Designing a minibinder against a bacterial DUF2384 protein

The surface in question belongs to a bacterial DUF2384 domain-containing protein and is made of helical stretches and adjoining loops, with many nonpolar side chains. The binder is a 64-residue miniprotein. Every structure here is computed, and every verdict on binding is inferred from those structures, with nothing measured.

Target sequence: MQAAEKAILMVGNKLGLNLSEVAAALNVHPRTVYRYKNHESVPSPDVRDRLGKLREISQLLTEVFVDQEAQLDWLYGSVPMLLGQRPIDKIRKGELDEVISILAGIHSGAFA

Starting binder sequence: PPPFAGLRLLSKSKVSAALALPPPPGEQYRPYYEERVAAVEEIEDELTEAEKKALEFWKKRLAQ

Structure prediction before any mutation:
Amino acid sequence: MQAAEKAILMVGNKLGLNLSEVAAALNVHPRTVYRYKNHESVPSPDVRDRLGKLREISQLLTEVFVDQEAQLDWLYGSVPMLLGQRPIDKIRKGELDEVISILAGIHSGAFA
Amino acid sequence: PPPFAGLRLLSKSKVSAALALPPPPGEQYRPYYEERVAAVEEIEDELTEAEKKALEFWKKRLAQ
């Protein structure tokens, strides 16, 4: 429970997401996120998995980009691999695997 | 603000990483991105179908 609260606060701050956007990224109702923060319920295995993916995105951003400005430029930029969509909008829709795949590709140089 | 998001990577990403990075936000940076697109085109036969679609999308944006 404490780990979930810290993770929710951390990813929200790092990605510039409010609690309702974090809820959308986790595929839960905003009230459910409040319950996690208030220690009134425990995240399911599926929610813990998605939270782990948000943490992975946050970690990959720090490993790929030189600073937070570059990370935000990427998150809010129109990315060709997403056909002009923004990574932040994919995160807000809960489409986390696609974002992770792109960041992992940058990190490893998989396009080469 | 950083003029070339793709140049601000911690590692020297390969030229193909251009498909994973947004175009630069200013006309003064267009020639740099045109060079990166050209380098990706040199390996076009190694790209997946999704990557080829992304390359075409990006080339259309640059061809204004």

Each round makes one or more substitutions in the incumbent, the best design so far, and compares the variant with it. The starting design has no reliably predicted position on the target, so its residues have no contacts we can trust.

We begin with P2I, in a loop near the binder's N-terminus. Is predicted binding enhanced by this variant? Prediction: No, diminished. Isoleucine frees the backbone from proline's ring, but the variant has no dependable placement either, so contacts offer no explanation.

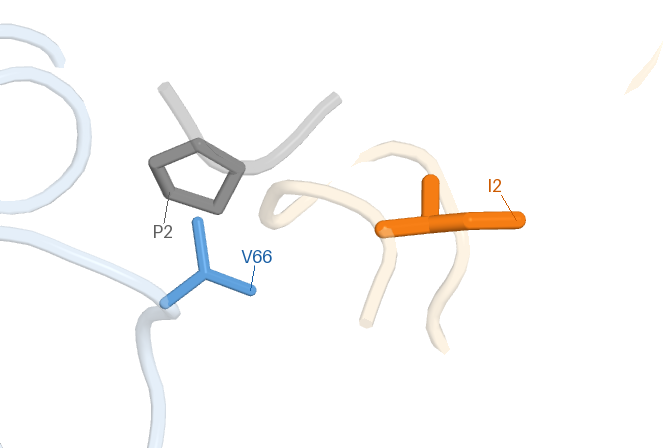
P2I near target V66, with the old binder laid onto the new pose; old side chains are gray, new ones orange and target residues blue. The close-ups each come from a single predicted structure, whose polar contacts are dashed; only those that persist from model to model count as bonds in the text.

Take the statement that P22F, which replaces another loop proline with an aromatic residue, would impair recognition of the target. True? Prediction: True, recognition would be impaired. The binder's position remains uncertain, and the cause with it.

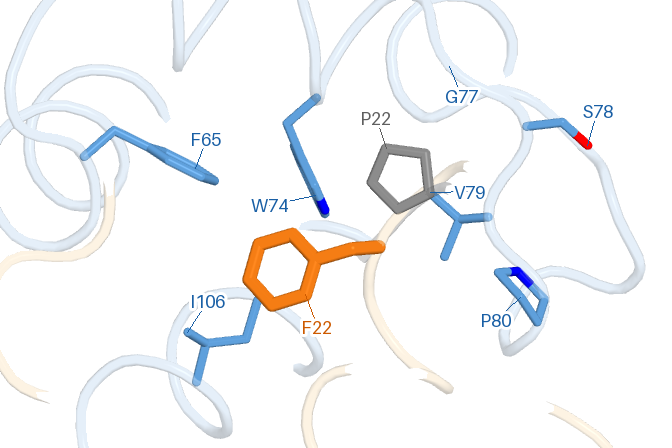
P22F with target W74, G77, S78 and P80 among the residues drawn.

How does F57L, a smaller nonpolar side chain in the binder's third helix, change predicted binding? Prediction: It erodes binding. Neither design settles on the target, so we cannot say what the ring contributes.

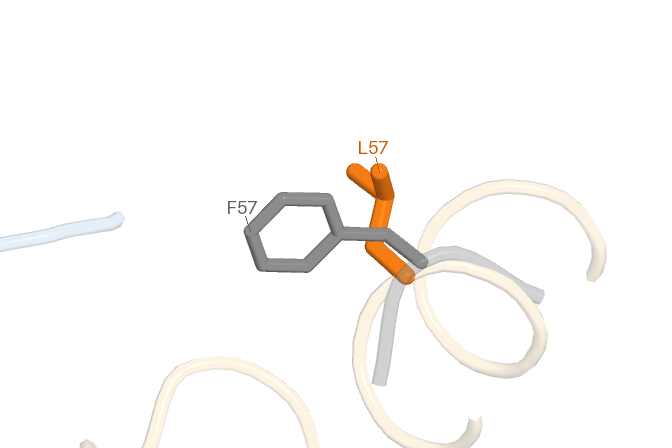
F57L, with the old binder laid onto the new pose and no target residue close enough to draw.

R8N/E51I removes a positive charge from a binder loop and a negative one from the third helix. Does it show higher predicted affinity than the incumbent? Prediction: No, diminished. There is still no trustworthy complex, and the two effects cannot be separated.

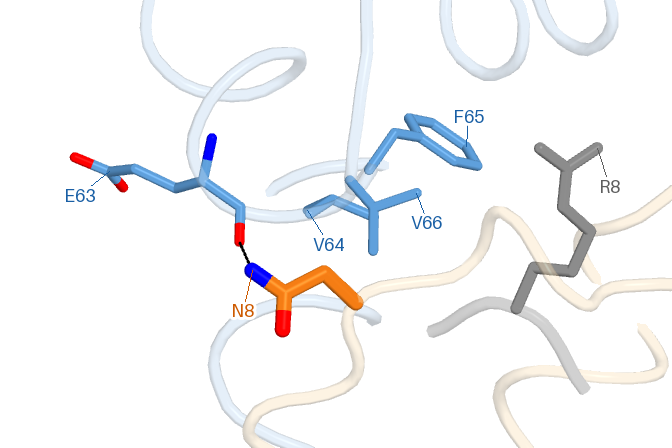
R8N beside target E63, V64, F65 and V66, with the old binder laid onto the new pose.

E51D keeps the charge of that helical glutamate but shortens it. Would this compromise the binder's modelled hold? Prediction: Yes, likely compromising it. Aspartate generally suits helices less well, which may matter, though no reliable contacts support that guess.

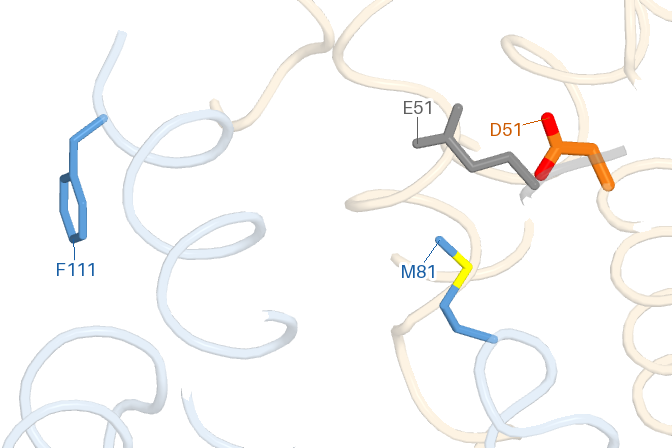
E51D with target M81 and F111.

S16L/L21K adds a leucine to the binder's first helix and turns a loop leucine into lysine. Is predicted binding enhanced? Prediction: No, diminished. The placement stays unresolved, and the starting design remains the incumbent.

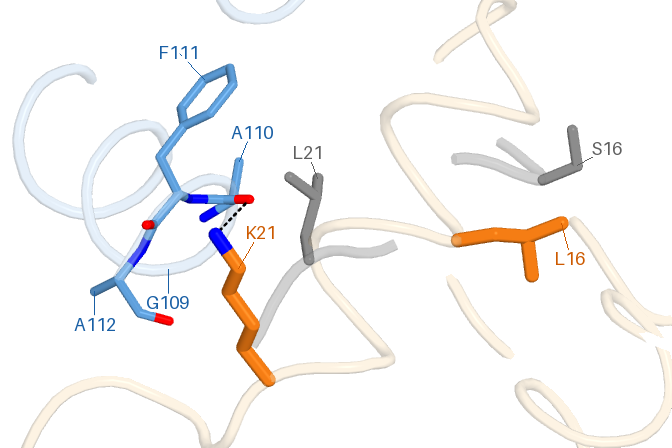
S16L/L21K near target G109, A110, F111 and A112, with the old binder laid onto the new pose.

Suppose A17H, a larger and more polar residue in the first helix, is said to impair recognition. True? Prediction: Not true; recognition would improve. The binder now takes up a definable position, and A17H is carried forward. H17 itself makes no consistent contact with the target, so the interface does not explain the gain.

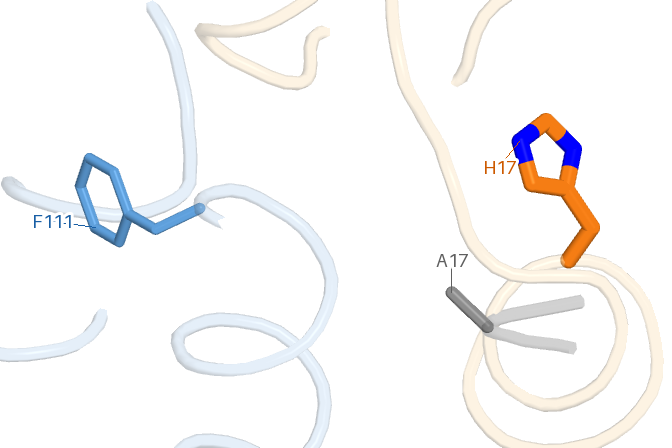
A17H with target F111.

Binder S11, in a loop, only grazes target G109 and A110, while W58 in the third helix rests against target P80. How does S11F/W58M change predicted binding? Prediction: It boosts binding. F11 lies against I106, G109 and A110, and M58 keeps the contact with P80. A ring plausibly covers that nonpolar patch better than serine, but neither substitution is tested alone. Both enter the incumbent.

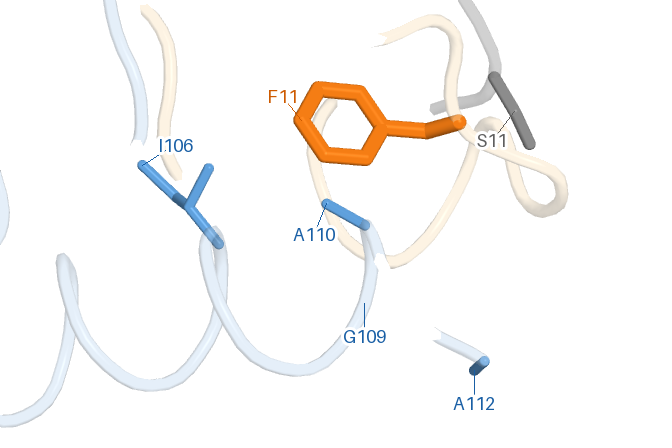
S11F with target I106, G109, A110 and A112.

Binder G6, in a loop, forms a backbone-to-backbone hydrogen bond with target V66, and E51 leans on target M81. Does G6V/E51F show higher predicted affinity than the incumbent? Prediction: No, greatly diminished. The binder loses its defined position. Valine may disallow a backbone shape that glycine permits, or phenylalanine may crowd M81; either or both could be responsible.

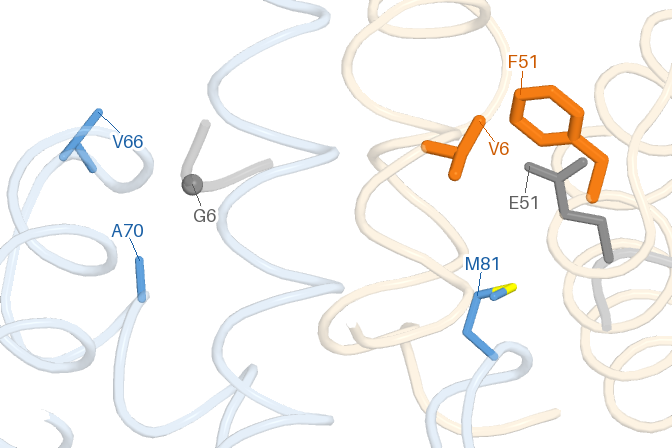
G6V/E51F with target V66, A70 and M81, the variant laid onto the earlier design's pose.

We return to F57L, now that binder F57 sits against target P80, L83 and G84. Would it compromise the modelled hold? Prediction: Yes, and severely. The complex can no longer be predicted with confidence. Leucine is nonpolar too, so the likely shortfall is in size and shape: it lacks a broad, flat face to lay across this target loop.

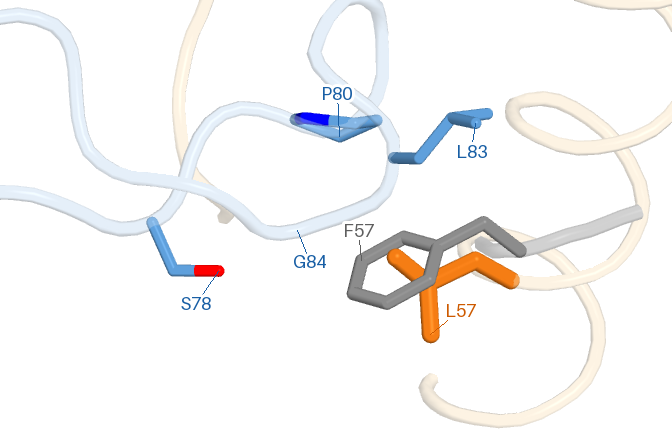
F57L with target S78, P80, L83 and G84.

F57W puts a larger ring system at that same site over P80, L83 and G84. Is predicted binding enhanced? Prediction: Yes, enhanced. W57 keeps those contacts, reaches S78 and forms a hydrogen bond to the backbone of L83, although binder F11 loses touch with G109. Tryptophan offers both a wider face and a ring NH, which probably explains the gain. It is carried forward.

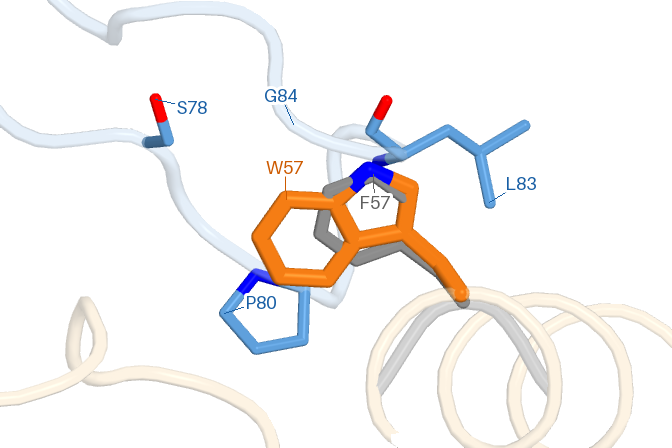
F57W with target S78, P80, L83 and G84.

Binder K53, in the third helix, only brushes target L83. Reversing its charge with K53E would impair recognition: true? Prediction: Not true; recognition stays about steady. Glutamate brushes L83 just as lightly, suggesting that charge matters little at this edge of the interface. The incumbent keeps its lysine.

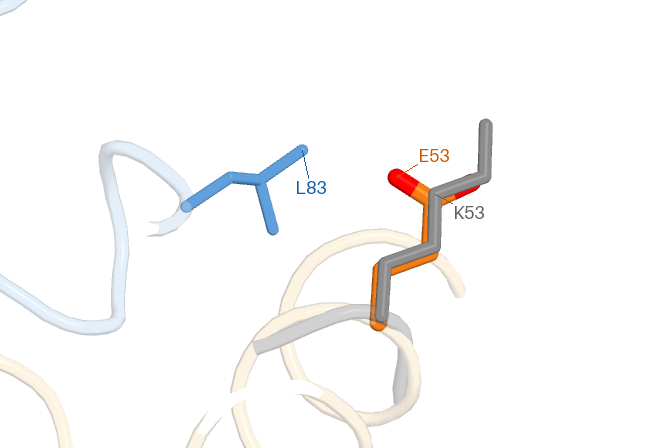
K53E with target L83.

Binder M58 lies against target P80. How does M58Q, similar in length but polar, change predicted binding? Prediction: It erodes binding sharply. Q58 still touches P80. Elsewhere, binder R8 gains a hydrogen bond to the E63 backbone, F11 gains V64 and H107, and W57 loses S78. These shifts hardly explain so large a drop. Perhaps an amide is a poor partner for the proline ring, which methionine and tryptophan can meet with nonpolar surface.

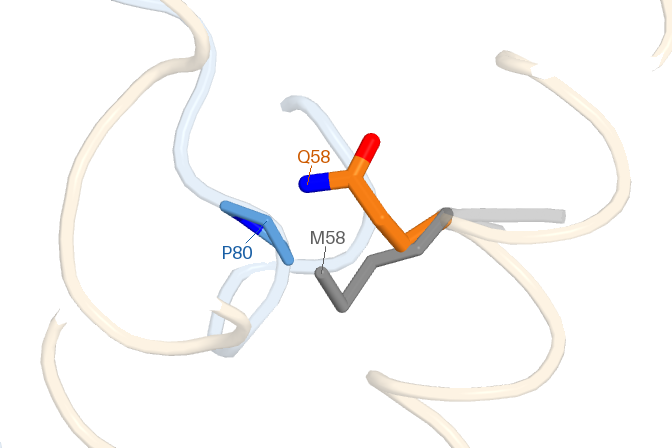
M58Q with target P80.

Binder P22 nestles against target G77 and S78. Does P22M show higher predicted affinity than the incumbent? Prediction: No, greatly diminished. M22 touches S78 and P80 but gives up G77, and W57 loses S78. Since phenylalanine also fared worse here, albeit before the binder had a clear position, proline's compact, rigid ring may be what shapes this loop to the target.

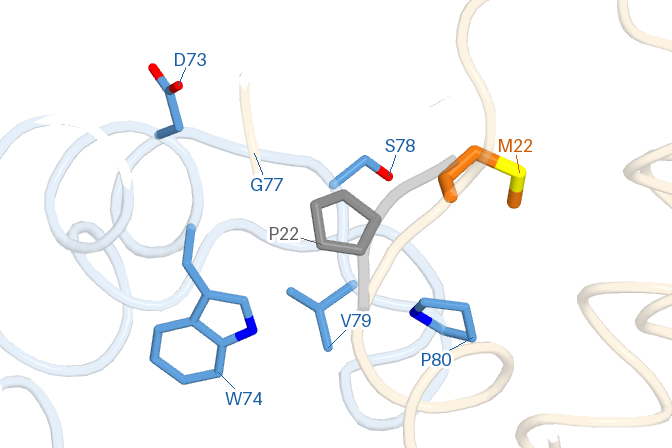
P22M with target W74, G77, S78 and P80 among the residues drawn.

Binder W57 spans target S78, P80, L83 and G84 and hydrogen bonds to the L83 backbone. Would W57M compromise the modelled hold? Prediction: Yes, and badly. Methionine retains only the side-on contact with L83, without the hydrogen bond. Together with the leucine result, this suggests that the site needs aromatic breadth as well as nonpolar character.

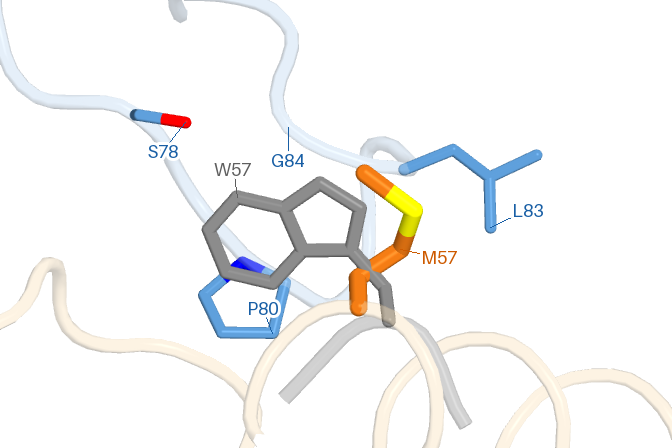
W57M with target S78, P80, L83 and G84.

Binder A20, in the first helix, hydrogen bonds through its backbone to target W74 and touches I106. Is predicted binding enhanced by A20P? Prediction: No, greatly diminished. The variant has no reliable placement. Proline lacks a backbone NH and tends to disrupt helices, so it probably distorts the segment that meets W74.

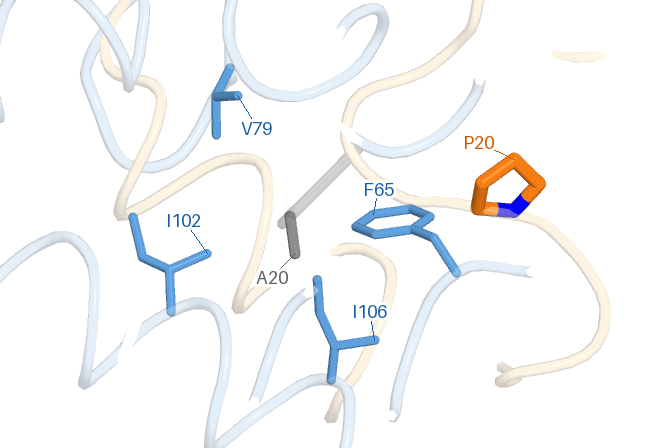
A20P with target F65, V79, I102 and I106, the variant laid onto the earlier design's pose.

Binder P23, in a loop, and R61, in the third helix, each only skim target S78, while P24 has no lasting contact. P23Y/P24K/R61E would impair recognition: true? Prediction: Not true; recognition would improve. Y23 forms a backbone-to-backbone hydrogen bond with S78 and lies against P80, whereas K24 and E61 make no consistent contact. Elsewhere, binder F4 gains D73, R8 bonds to the E63 backbone, F11 gains E63, and W57 loses S78. Replacing proline supplies a backbone NH at position 23, an appealing explanation, but the credit cannot be divided. All three substitutions are kept.

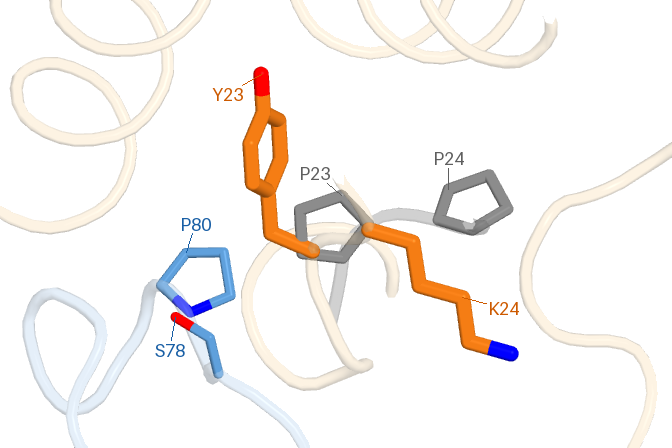
P23Y/P24K with target S78 and P80.

That variant is the best design overall, carrying S11F, A17H, P23Y, P24K, F57W, W58M and R61E. It is predicted to bind far better than the start, with a confidently modelled interface.

Final binder sequence: PPPFAGLRLLFKSKVSHALALPYKPGEQYRPYYEERVAAVEEIEDELTEAEKKALEWMKKELAQ

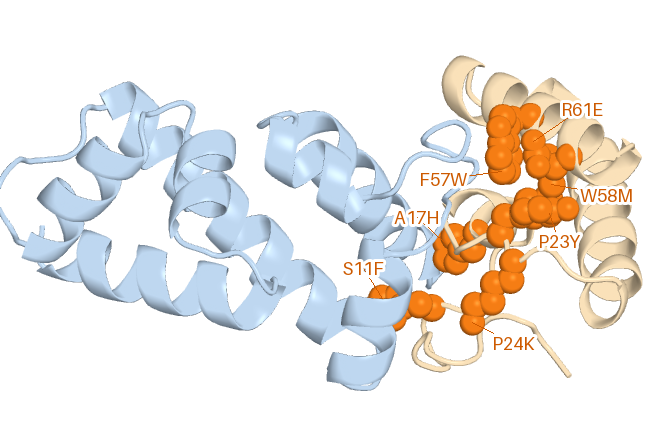
The whole final complex, target pale blue and binder pale orange, with side chains that differ from the start as orange spheres.

So what does this target want from a binder? The predictions favor broad coverage of its loop from S78 to G84. Binder position 57 gives the clearest lesson: tryptophan does best, covering P80, L83 and G84 and bonding to the L83 backbone, with phenylalanine behind it and leucine and methionine poor. Nonpolar methionine is preferred to glutamine at 58. Binder Y23 and A54 also surround P80, while L19, E51 and A54 meet M81.

The predictions also favor a binder that meets the target's exposed backbone. In the final model, binder G6 pairs with V66, L19 with M81 and Y23 with S78, and R8 bonds to the main chain from T62 to F65. Binder F4 and L7 add nonpolar cover at F65. On the helix bearing I106, the model places aromatic F11, small A20 and H17, which by now bonds to the I106 backbone. Many of these roles are read from the structure without a separate test.

The predictions argue against a smaller, nonaromatic residue at 57, a polar amide at 58, proline at 20 and the replacement of P22 with something bulkier. G6 and E51 are safest left alone, though the evidence there is less clean. Position 53, at the rim, appears to accept either charge.